The target was a bacterial protein containing a rubrerythrin diiron-binding domain, and the design was a 72-residue minibinder.

Target sequence: MENKELLKNIKQAVKMENEAALFYKHVALLSKDIRAGEMLMQFSQDEEKHRRILEYVVESYKHNHEKFDFPDIGPPPESGTLETSPLYAKKLSELTGESKPVLLTLREFIKKENIAIALYSKLSESSHDVNIRKFFGSLVKWEQRHLDLLERQATAFAVNR

Starting binder sequence: MSREEREFAKILNAIYQIAEEANEGKLSEEEVRDKLEKAARDFVKATGEEEKFEETLEAAQVLFERFRELLR

Predicted structure:
């Protein structure tokens, strides 16, 4: 992948991470005292960190003789330090009688995580540079963790429909 | 079921309904703003967090636009 095309994809990723961070934050604010709200706030903080790192990569290209600097991101937490509750998702459904807006919101989160994983996987796999592969491979791992946690919520909600 | 869980579901349903009505051409921009403000106000009063009205309204506005797009 040529550097001009890579830059375009990284700029797209910056926008995507910013939108995800804001979306998670806004829903988390409405659910602050609920266990799911803590998870969503943590997801927002993770996406904000990813946005800042991607912005750094864009700036490095502009100011380093058109060469990207890909920092080491580090792995996501391995253990299930964030808990989700199937009973919590069930209780929300019971409150509304028809929980379409909750389901739509959850599906939007999952959709955004899948889009991010697809983009970062493509960018990782299309490069011969080990640093580029490692950088985007790390982002895939971070987003996969978010996706796994969100899918547990979706499974719990679907079982209790 | 906690009060907070009930209020979360309530405001989410209100925002969704406002987005549905807006997409059906039933609401002016002013009516949308007024309804979102009411939803945010009702939420912060019910949860006892009235100092958070502005950030609640911002969240409601963002969710409204997201729901509008999904419903098109």
């Amino acid at each position: 992948m040529e550097n001009k095309e890579l830059l375009k994809n990284i700029k797209q990723a910056v926008k995507m991470e910013n939108e995800a961070a804001l979306f998670y934050k806004h829903v988390a604010l409405l659910s602050k005292d609920i266990r799911a709200g803590e998870m969503l706030m943590q997801f927002s903080q993770d996406e904000e960190k990813h946005r800042r790192i991607l912005e750094y990569v864009v700036e490095s290209y502009k100011h380093n003789h058109e060469k990207f600097d890909f920092p080491d991101i580090g792995p996501p937490p391995e253990s299930g330090t964030l808990e989700t509750s199937p009973l919590y998702a069930k209780k929300l459904s019971e409150l509304t009688g028809e929980s379409k807006p909750v389901l739509l919101t959850l599906r939007e989160f999952i959709k955004k995580e899948n889009i991010a994983i697809a983009l970062y996987s493509k960018l990782s796999e299309s490069s011969h540079d080990v640093n580029i592969r490692k950088f985007f491979g790390s982002l895939v791992k971070w987003e996969q963790r978010h996706l796994d946690l969100l899918e547990r919520q979706a499974t719990a909600f679907a079982v209790n429909r | 079921m906690s009060r907070e869980e009930r209020e979360f579901a309530k405001i989410l349903n209100a925002i969704y309904q406002i987005a549905e009505e807006a997409n059906e051409g039933k609401l002016s921009e002013e009516e949308v703003r007024d309804k979102l403000e009411k939803a945010a106000r009702d939420f912060v009063k019910a949860t006892g967090e009235e100092e958070k009205f502005e950030e609640t309204l911002e969240a409601a506005q963002v969710l409204f636009e997201r729901f509008r797009e999904l419903l098109r």

The site was mostly helical. One stretch of the target contributed E19, L22, F23, H26, V27, L29 and L30, followed by a loop bearing S31, K32 and D33. A second contributed the loop residue E98 and the helical residues K100, P101, V102, L104, T105 and E108. The binder faced them mainly with its first and third helices.

No experimental data stand behind the structures or binding outcomes described here; all are computed predictions. Each step made one replacement in the reference, meaning the best design up to that point.

## Step 1: T56V

With T56V, the binder was predicted to bind the target as before. T56, on the binder's third helix, only grazed the target's L30, and valine did the same. Exchanging a hydroxyl for a methyl group probably mattered little at so light a contact. A salt bridge appeared elsewhere, between the binder's E5 and the target's K91, but the starting design remained the reference.

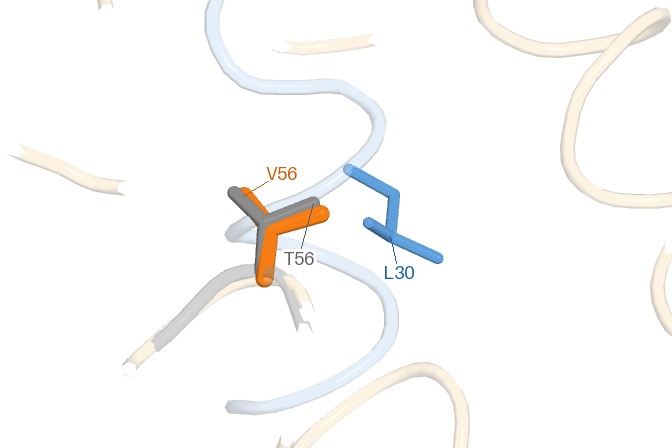
T56V beside the target's L30, with the old side chain in gray, the new one in orange and target residues in blue. Only one of the repeated predictions is pictured each time, with dashes for its possible hydrogen bonds; the discussion ignores those that don't recur across predictions.

## Step 2: E55K

In a word, the prediction for E55K was neutral. The glutamate, also on the third helix, had rested against the target's L29, whereas lysine only brushed it. Leucine offers no charge to pair with, which may be why reversing the binder's charge here made no clear difference. The replacement was not kept.

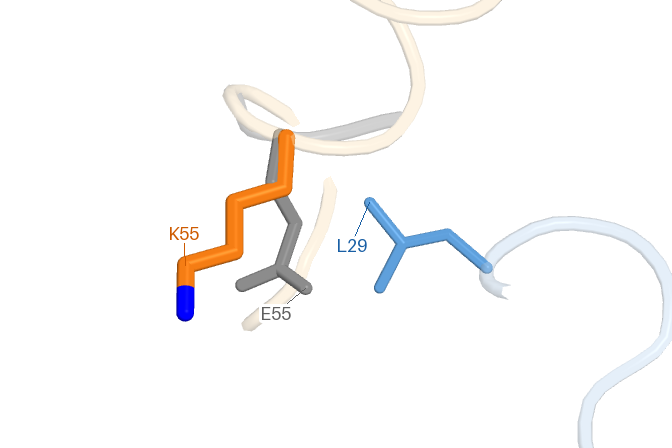
E55K and the target's L29.

## Step 3: F67Y

F67Y, compared with the reference, produced equivalent predicted binding. On the binder's third helix, F67 had made only faint contact with the target's P101 and T105. Tyrosine added a hydroxyl that hydrogen-bonded to T105. Such a bond can simply replace one to water, which could explain the lack of a net gain. F67 stayed.

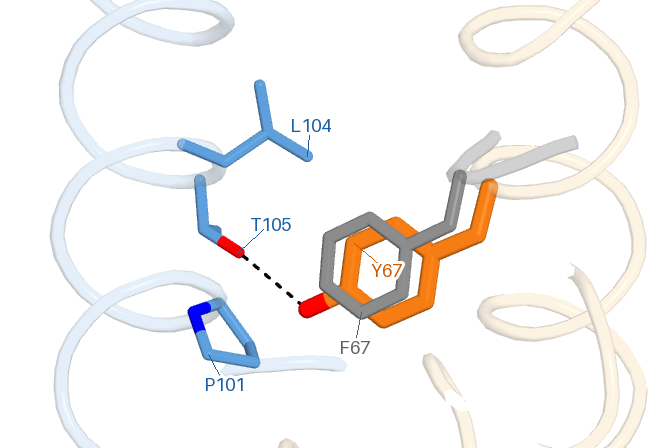
F67Y with the target's P101, L104 and T105.

## Step 4: F8A

F8A left the binder's modelled hold on the target looser than that of the reference. The phenylalanine projected from the first helix and lay against the target's V27, L30 and S31. Alanine kept only marginal contact with the last two, and the binder's L63 also lost its packing against V27. The large ring therefore appeared to fill a mostly hydrophobic space and support neighbouring contacts. A new salt bridge from the binder's E5 to the target's K91 did not make up the loss, and F8 was retained.

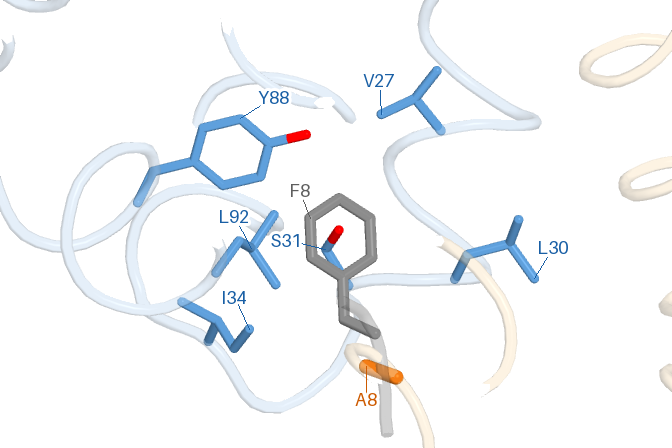
F8A with the target's V27, L30, S31, I34, Y88 and L92.

## Step 5: L63Y

Swapping in L63Y gave a far weaker predicted binder. L63 sat on the third helix against the target's F23 and V27, a nonpolar surface well suited to leucine. With tyrosine, the binder could not be placed reliably on the target, so there were no new contacts to interpret. The longer, rigid ring and its polar tip plausibly did not fit the space. The reference was unchanged.

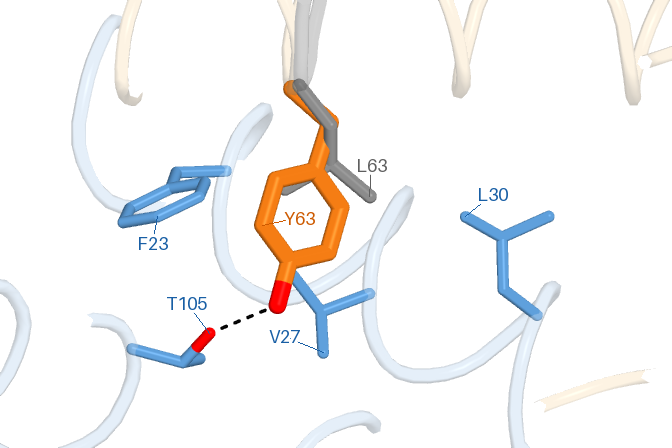
L63Y with the target's F23, V27, L30 and T105.

## Step 6: E4G

The E4G variant was predicted to bind more strongly than the reference. E4, near the start of the binder's first helix, had pressed against the target's D33, bringing two negative charges together. Glycine only skimmed D33 and I34. Since the replacement added no packing, relief of charge repulsion was the likely benefit. E4G was carried forward as the new reference.

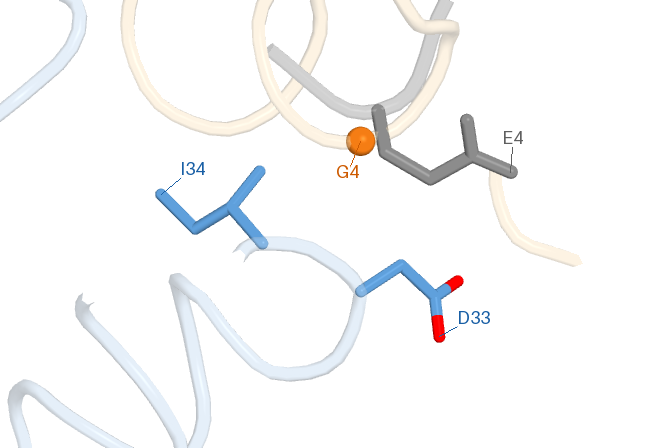
E4G with the target's D33 and I34.

## Step 7: L63R

With L63R, the binder was predicted to bind the target far less readily. In the current reference, L63 lay against the target's V27; with arginine, no trustworthy arrangement of the complex emerged. Arginine is long and charged, and costly to bury against a hydrocarbon surface. Tyrosine and arginine were both larger and more polar than leucine, so size, polarity or both could have been responsible. L63 stayed.

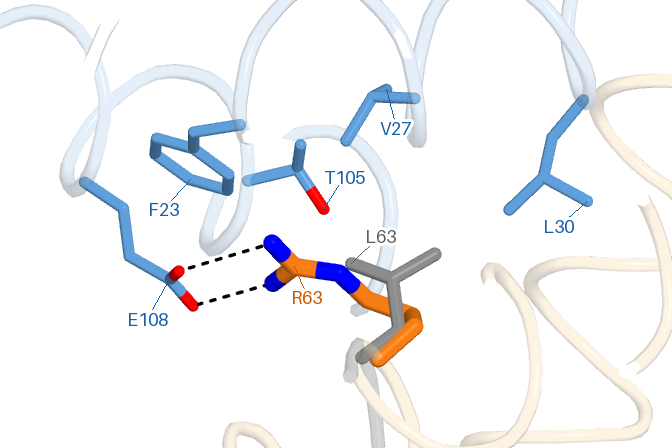
L63R with the target's F23, V27, L30, T105 and E108.

## Step 8: F8N

The short verdict on F8N was a much worse prediction. In the reference, the binder's F8 contacted the target's V27, L30, S31 and I34. Asparagine kept L30 and S31 but gave up the two hydrophobic residues V27 and I34, and the binder's L63 again lost V27.

New contacts from the binder's E55 to the target's L29, and from its F67 and L70 to the target's L104, did not compensate. As with alanine, the missing nonpolar bulk was the probable cause, perhaps compounded by a polar amide in a greasy setting. The replacement was dropped.

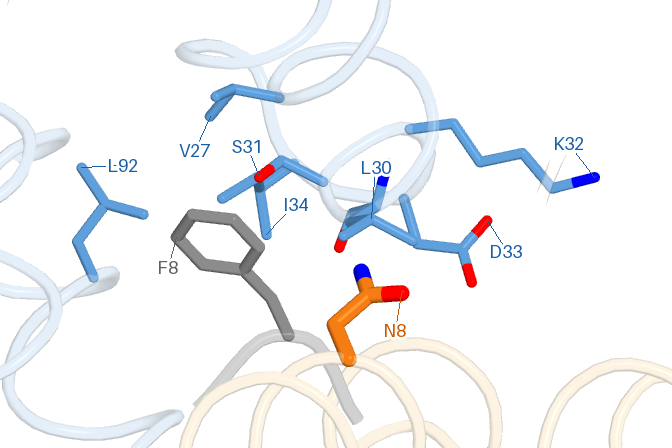
F8N with the target's V27, L30, S31, K32, D33, I34 and L92.

## Step 9: G4D

Set against the reference, G4D produced looser predicted binding. Where the binder's glycine had hardly met the target, aspartate leaned on the target's K32 and returned a negative charge to the vicinity of D33. The binder's L70 also picked up the target's L104, to no net benefit. Both acidic residues tried at position 4 had now fared worse than glycine, supporting repulsion from D33 as the explanation. G4 was kept.

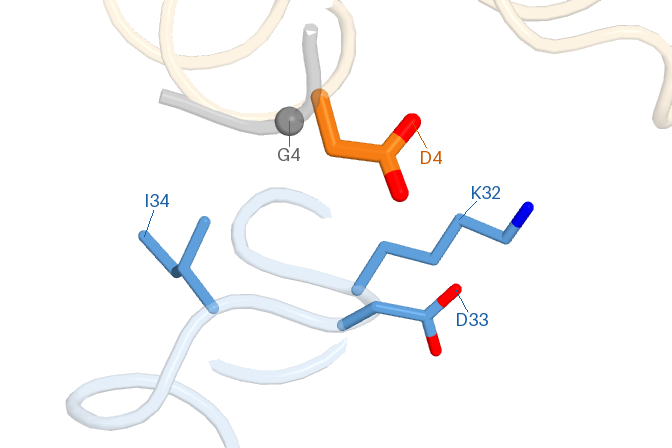
G4D with the target's K32, D33 and I34.

## Step 10: L70H

L70H left the predicted hold on the target about as it was. L70, near the end of the binder's third helix, had lain against the target's E108. Histidine contacted the target's L104 instead, as did the binder's F67. Trading one contact for another with little effect suggested a tolerant edge of the interface. The reference stood.

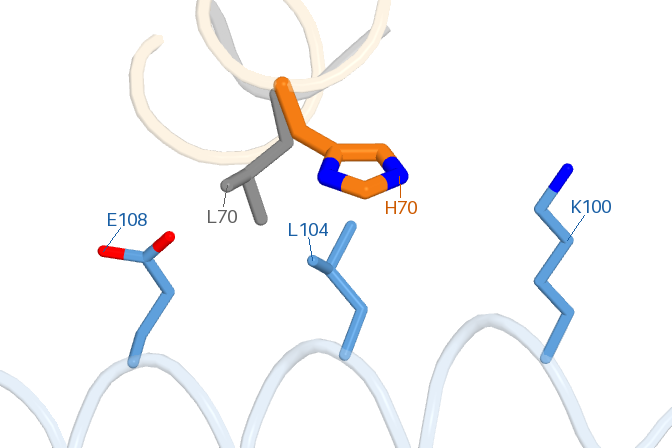
L70H with the target's K100, L104 and E108.

## Step 11: A59Y

Introducing A59Y made for a far weaker binder in the prediction. The small alanine on the third helix had been tucked against the target's H26 and L30, and the tyrosine variant yielded no dependable model of the complex. When a methyl group already reaches the opposing surface, there is often little room for a ring, so crowding was the likely problem. The replacement was discarded.

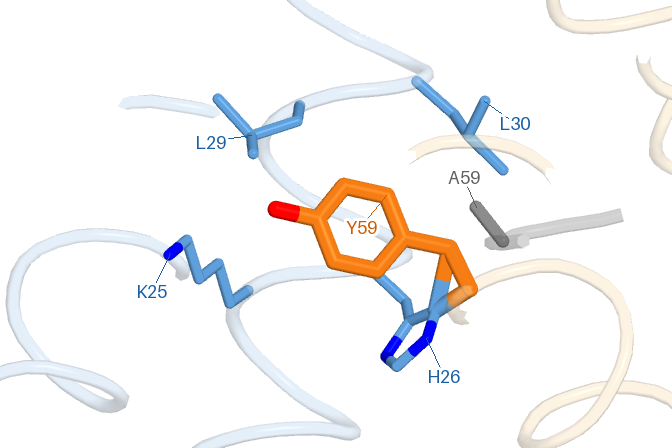
A59Y with the target's K25, H26, L29 and L30.

## Step 12: M1F

For the M1F variant, computed binding was on par with that of the reference. The methionine, in the loop at the binder's N-terminus, had touched the target's L95, and phenylalanine spread across K91, E94 and L95. The wider contact brought no clear advantage, possibly because a chain end is mobile and exposed. M1 remained.

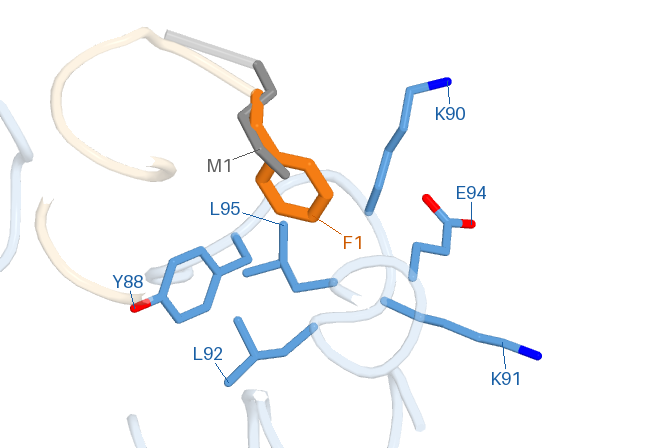
M1F with the target's Y88, K90, K91, L92, E94 and L95.

## Step 13: A59S

With A59S, the binder was predicted to bind the target more readily. Serine preserved alanine's packing against the target's H26 and L30 and added a hydrogen bond to H26. It seemed small enough to fit where tyrosine had not, while offering the histidine a polar partner.

Other contacts shifted too, so that bond may not have been the whole story. The binder's E55 gained the target's L29 and its L63 gained H26, while its Y16 lost both packing and a hydrogen bond with K100, and its F67 drew back from P101. The reference now carried E4G + A59S.

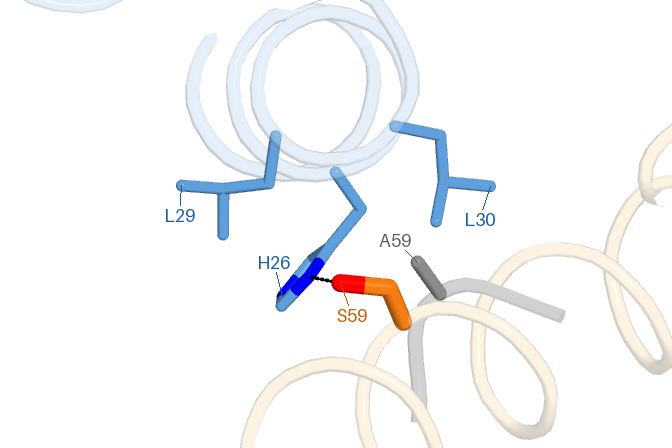
A59S with the target's H26, L29 and L30.

## Step 14: F67L

Neutral best summed up the prediction for F67L. The binder's phenylalanine had grazed the target's P101 and T105, and leucine grazed F23 instead. Elsewhere, the binder's M1 and A9 reached the target's Y88, and its Y16 hydrogen-bonded to T105. With phenylalanine, tyrosine and leucine all faring alike, position 67 appeared to bear little of the load. F67L was not adopted.

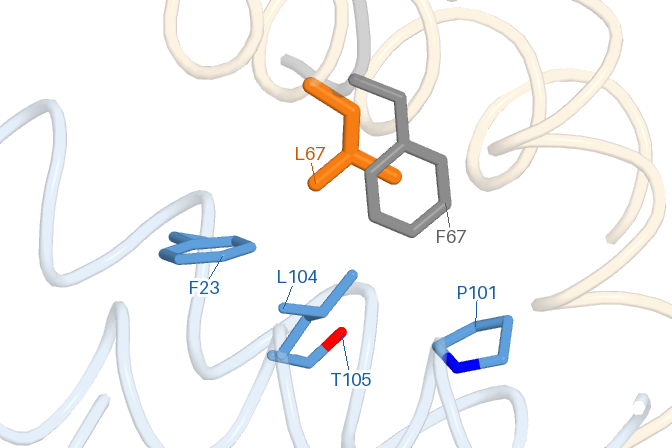
F67L with the target's F23, P101, L104 and T105.

## Step 15: V62Y

V62Y, relative to the reference, produced tighter predicted binding. Valine, on the binder's third helix, had reached only the target's H26. Tyrosine extended across L22, F23 and H26 and formed a hydrogen bond to the backbone of F23, although the binder's R66 lost its contact with that residue. Unlike positions 59 and 63, this one seemed to have room for a ring, with hydrophobic and aromatic surface within reach. V62Y joined the reference.

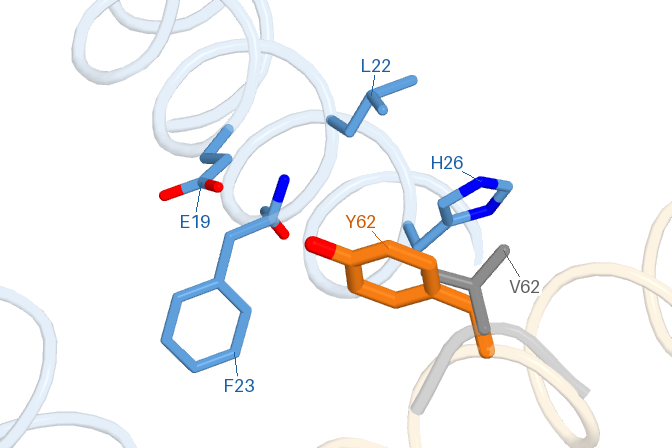
V62Y with the target's E19, L22, F23 and H26.

## Step 16: F43H

F43H left the modelled grip on the target essentially unchanged. F43, on the binder's second helix, had rested on the target's L30. Histidine hydrogen-bonded to the backbone of L30 instead, and the binder's L63 gained packing against that leucine. The new interactions may have roughly balanced the lost one. F43 was retained.

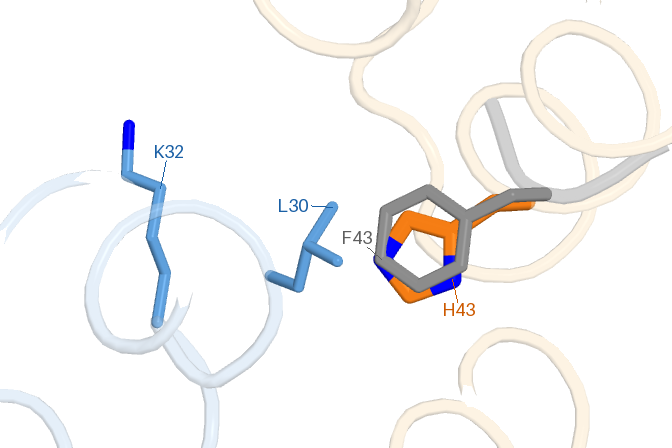
F43H with the target's L30 and K32.

## Step 17: A9V

Swapping in A9V gave a predicted binder about as good as the reference. The alanine, on the first helix, had only brushed the target's E98 and V102. Valine made contact with the target's L95, and the binder's F67 regained P101. These added contacts did not explain why the outcome stayed level. The replacement was not kept.

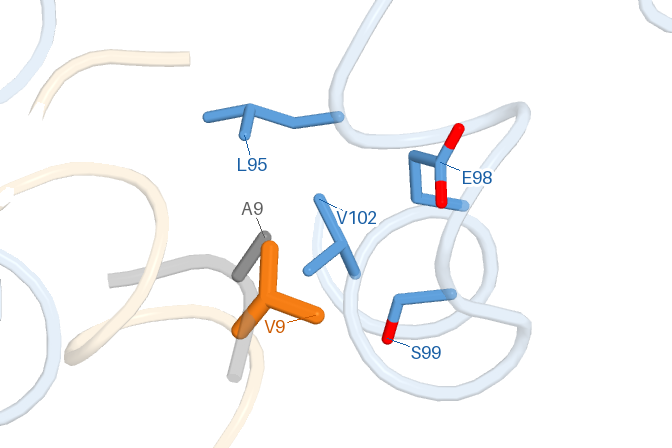
A9V with the target's L95, E98, S99 and V102.

## The resulting design

The best design was E4G + A59S + V62Y. Its predicted binding was far better than that of the starting design, and its interface was modelled with confidence.

Final binder sequence: MSRGEREFAKILNAIYQIAEEANEGKLSEEEVRDKLEKAARDFVKATGEEEKFEETLESAQYLFERFRELLR

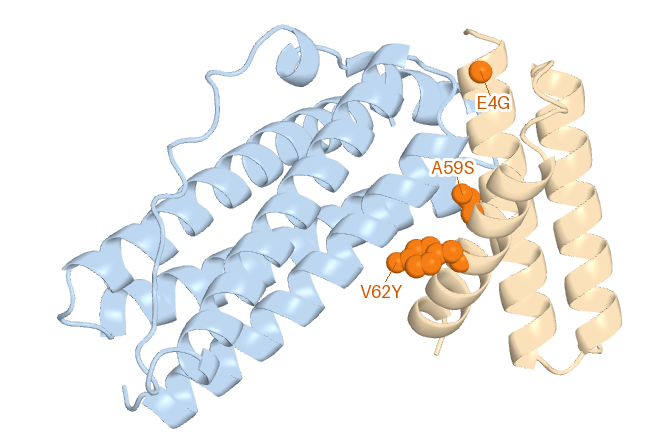
The whole final complex, with the target in pale blue, the binder in pale orange and the side chains that differ from the start as orange spheres.

## What the target wanted

The predictions favored a hydrophobic core built around the binder's F8 and L63. Position 8 needed a large nonpolar side chain, which in the final design covered the target's V27, L30, S31 and V102; alanine and asparagine were poor substitutes. Position 63 suited leucine against the target's F23 and V27, and tolerated neither tyrosine nor arginine.

Around the target's H26, the predictions favored a small hydrogen-bonding serine at binder position 59 and a tyrosine at position 62 that could also reach L22 and F23. Bulk at 59 was to be avoided, as was an acidic side chain at position 4, beside the target's D33.

Several other contacts in the final model were never tested by replacement. The binder's I11 met the target's L30, its L12, N13 and Y16 gathered around P101, and its E49 formed a salt bridge with K32. The replacements tried at binder positions 1, 9, 43, 55, 56, 67 and 70 made little predicted difference, even when they added a hydrogen bond or a wider contact. Overall, the predictions favored keeping the nonpolar core intact, matching side-chain size to the space around the target's H26, and holding negative charge away from its D33.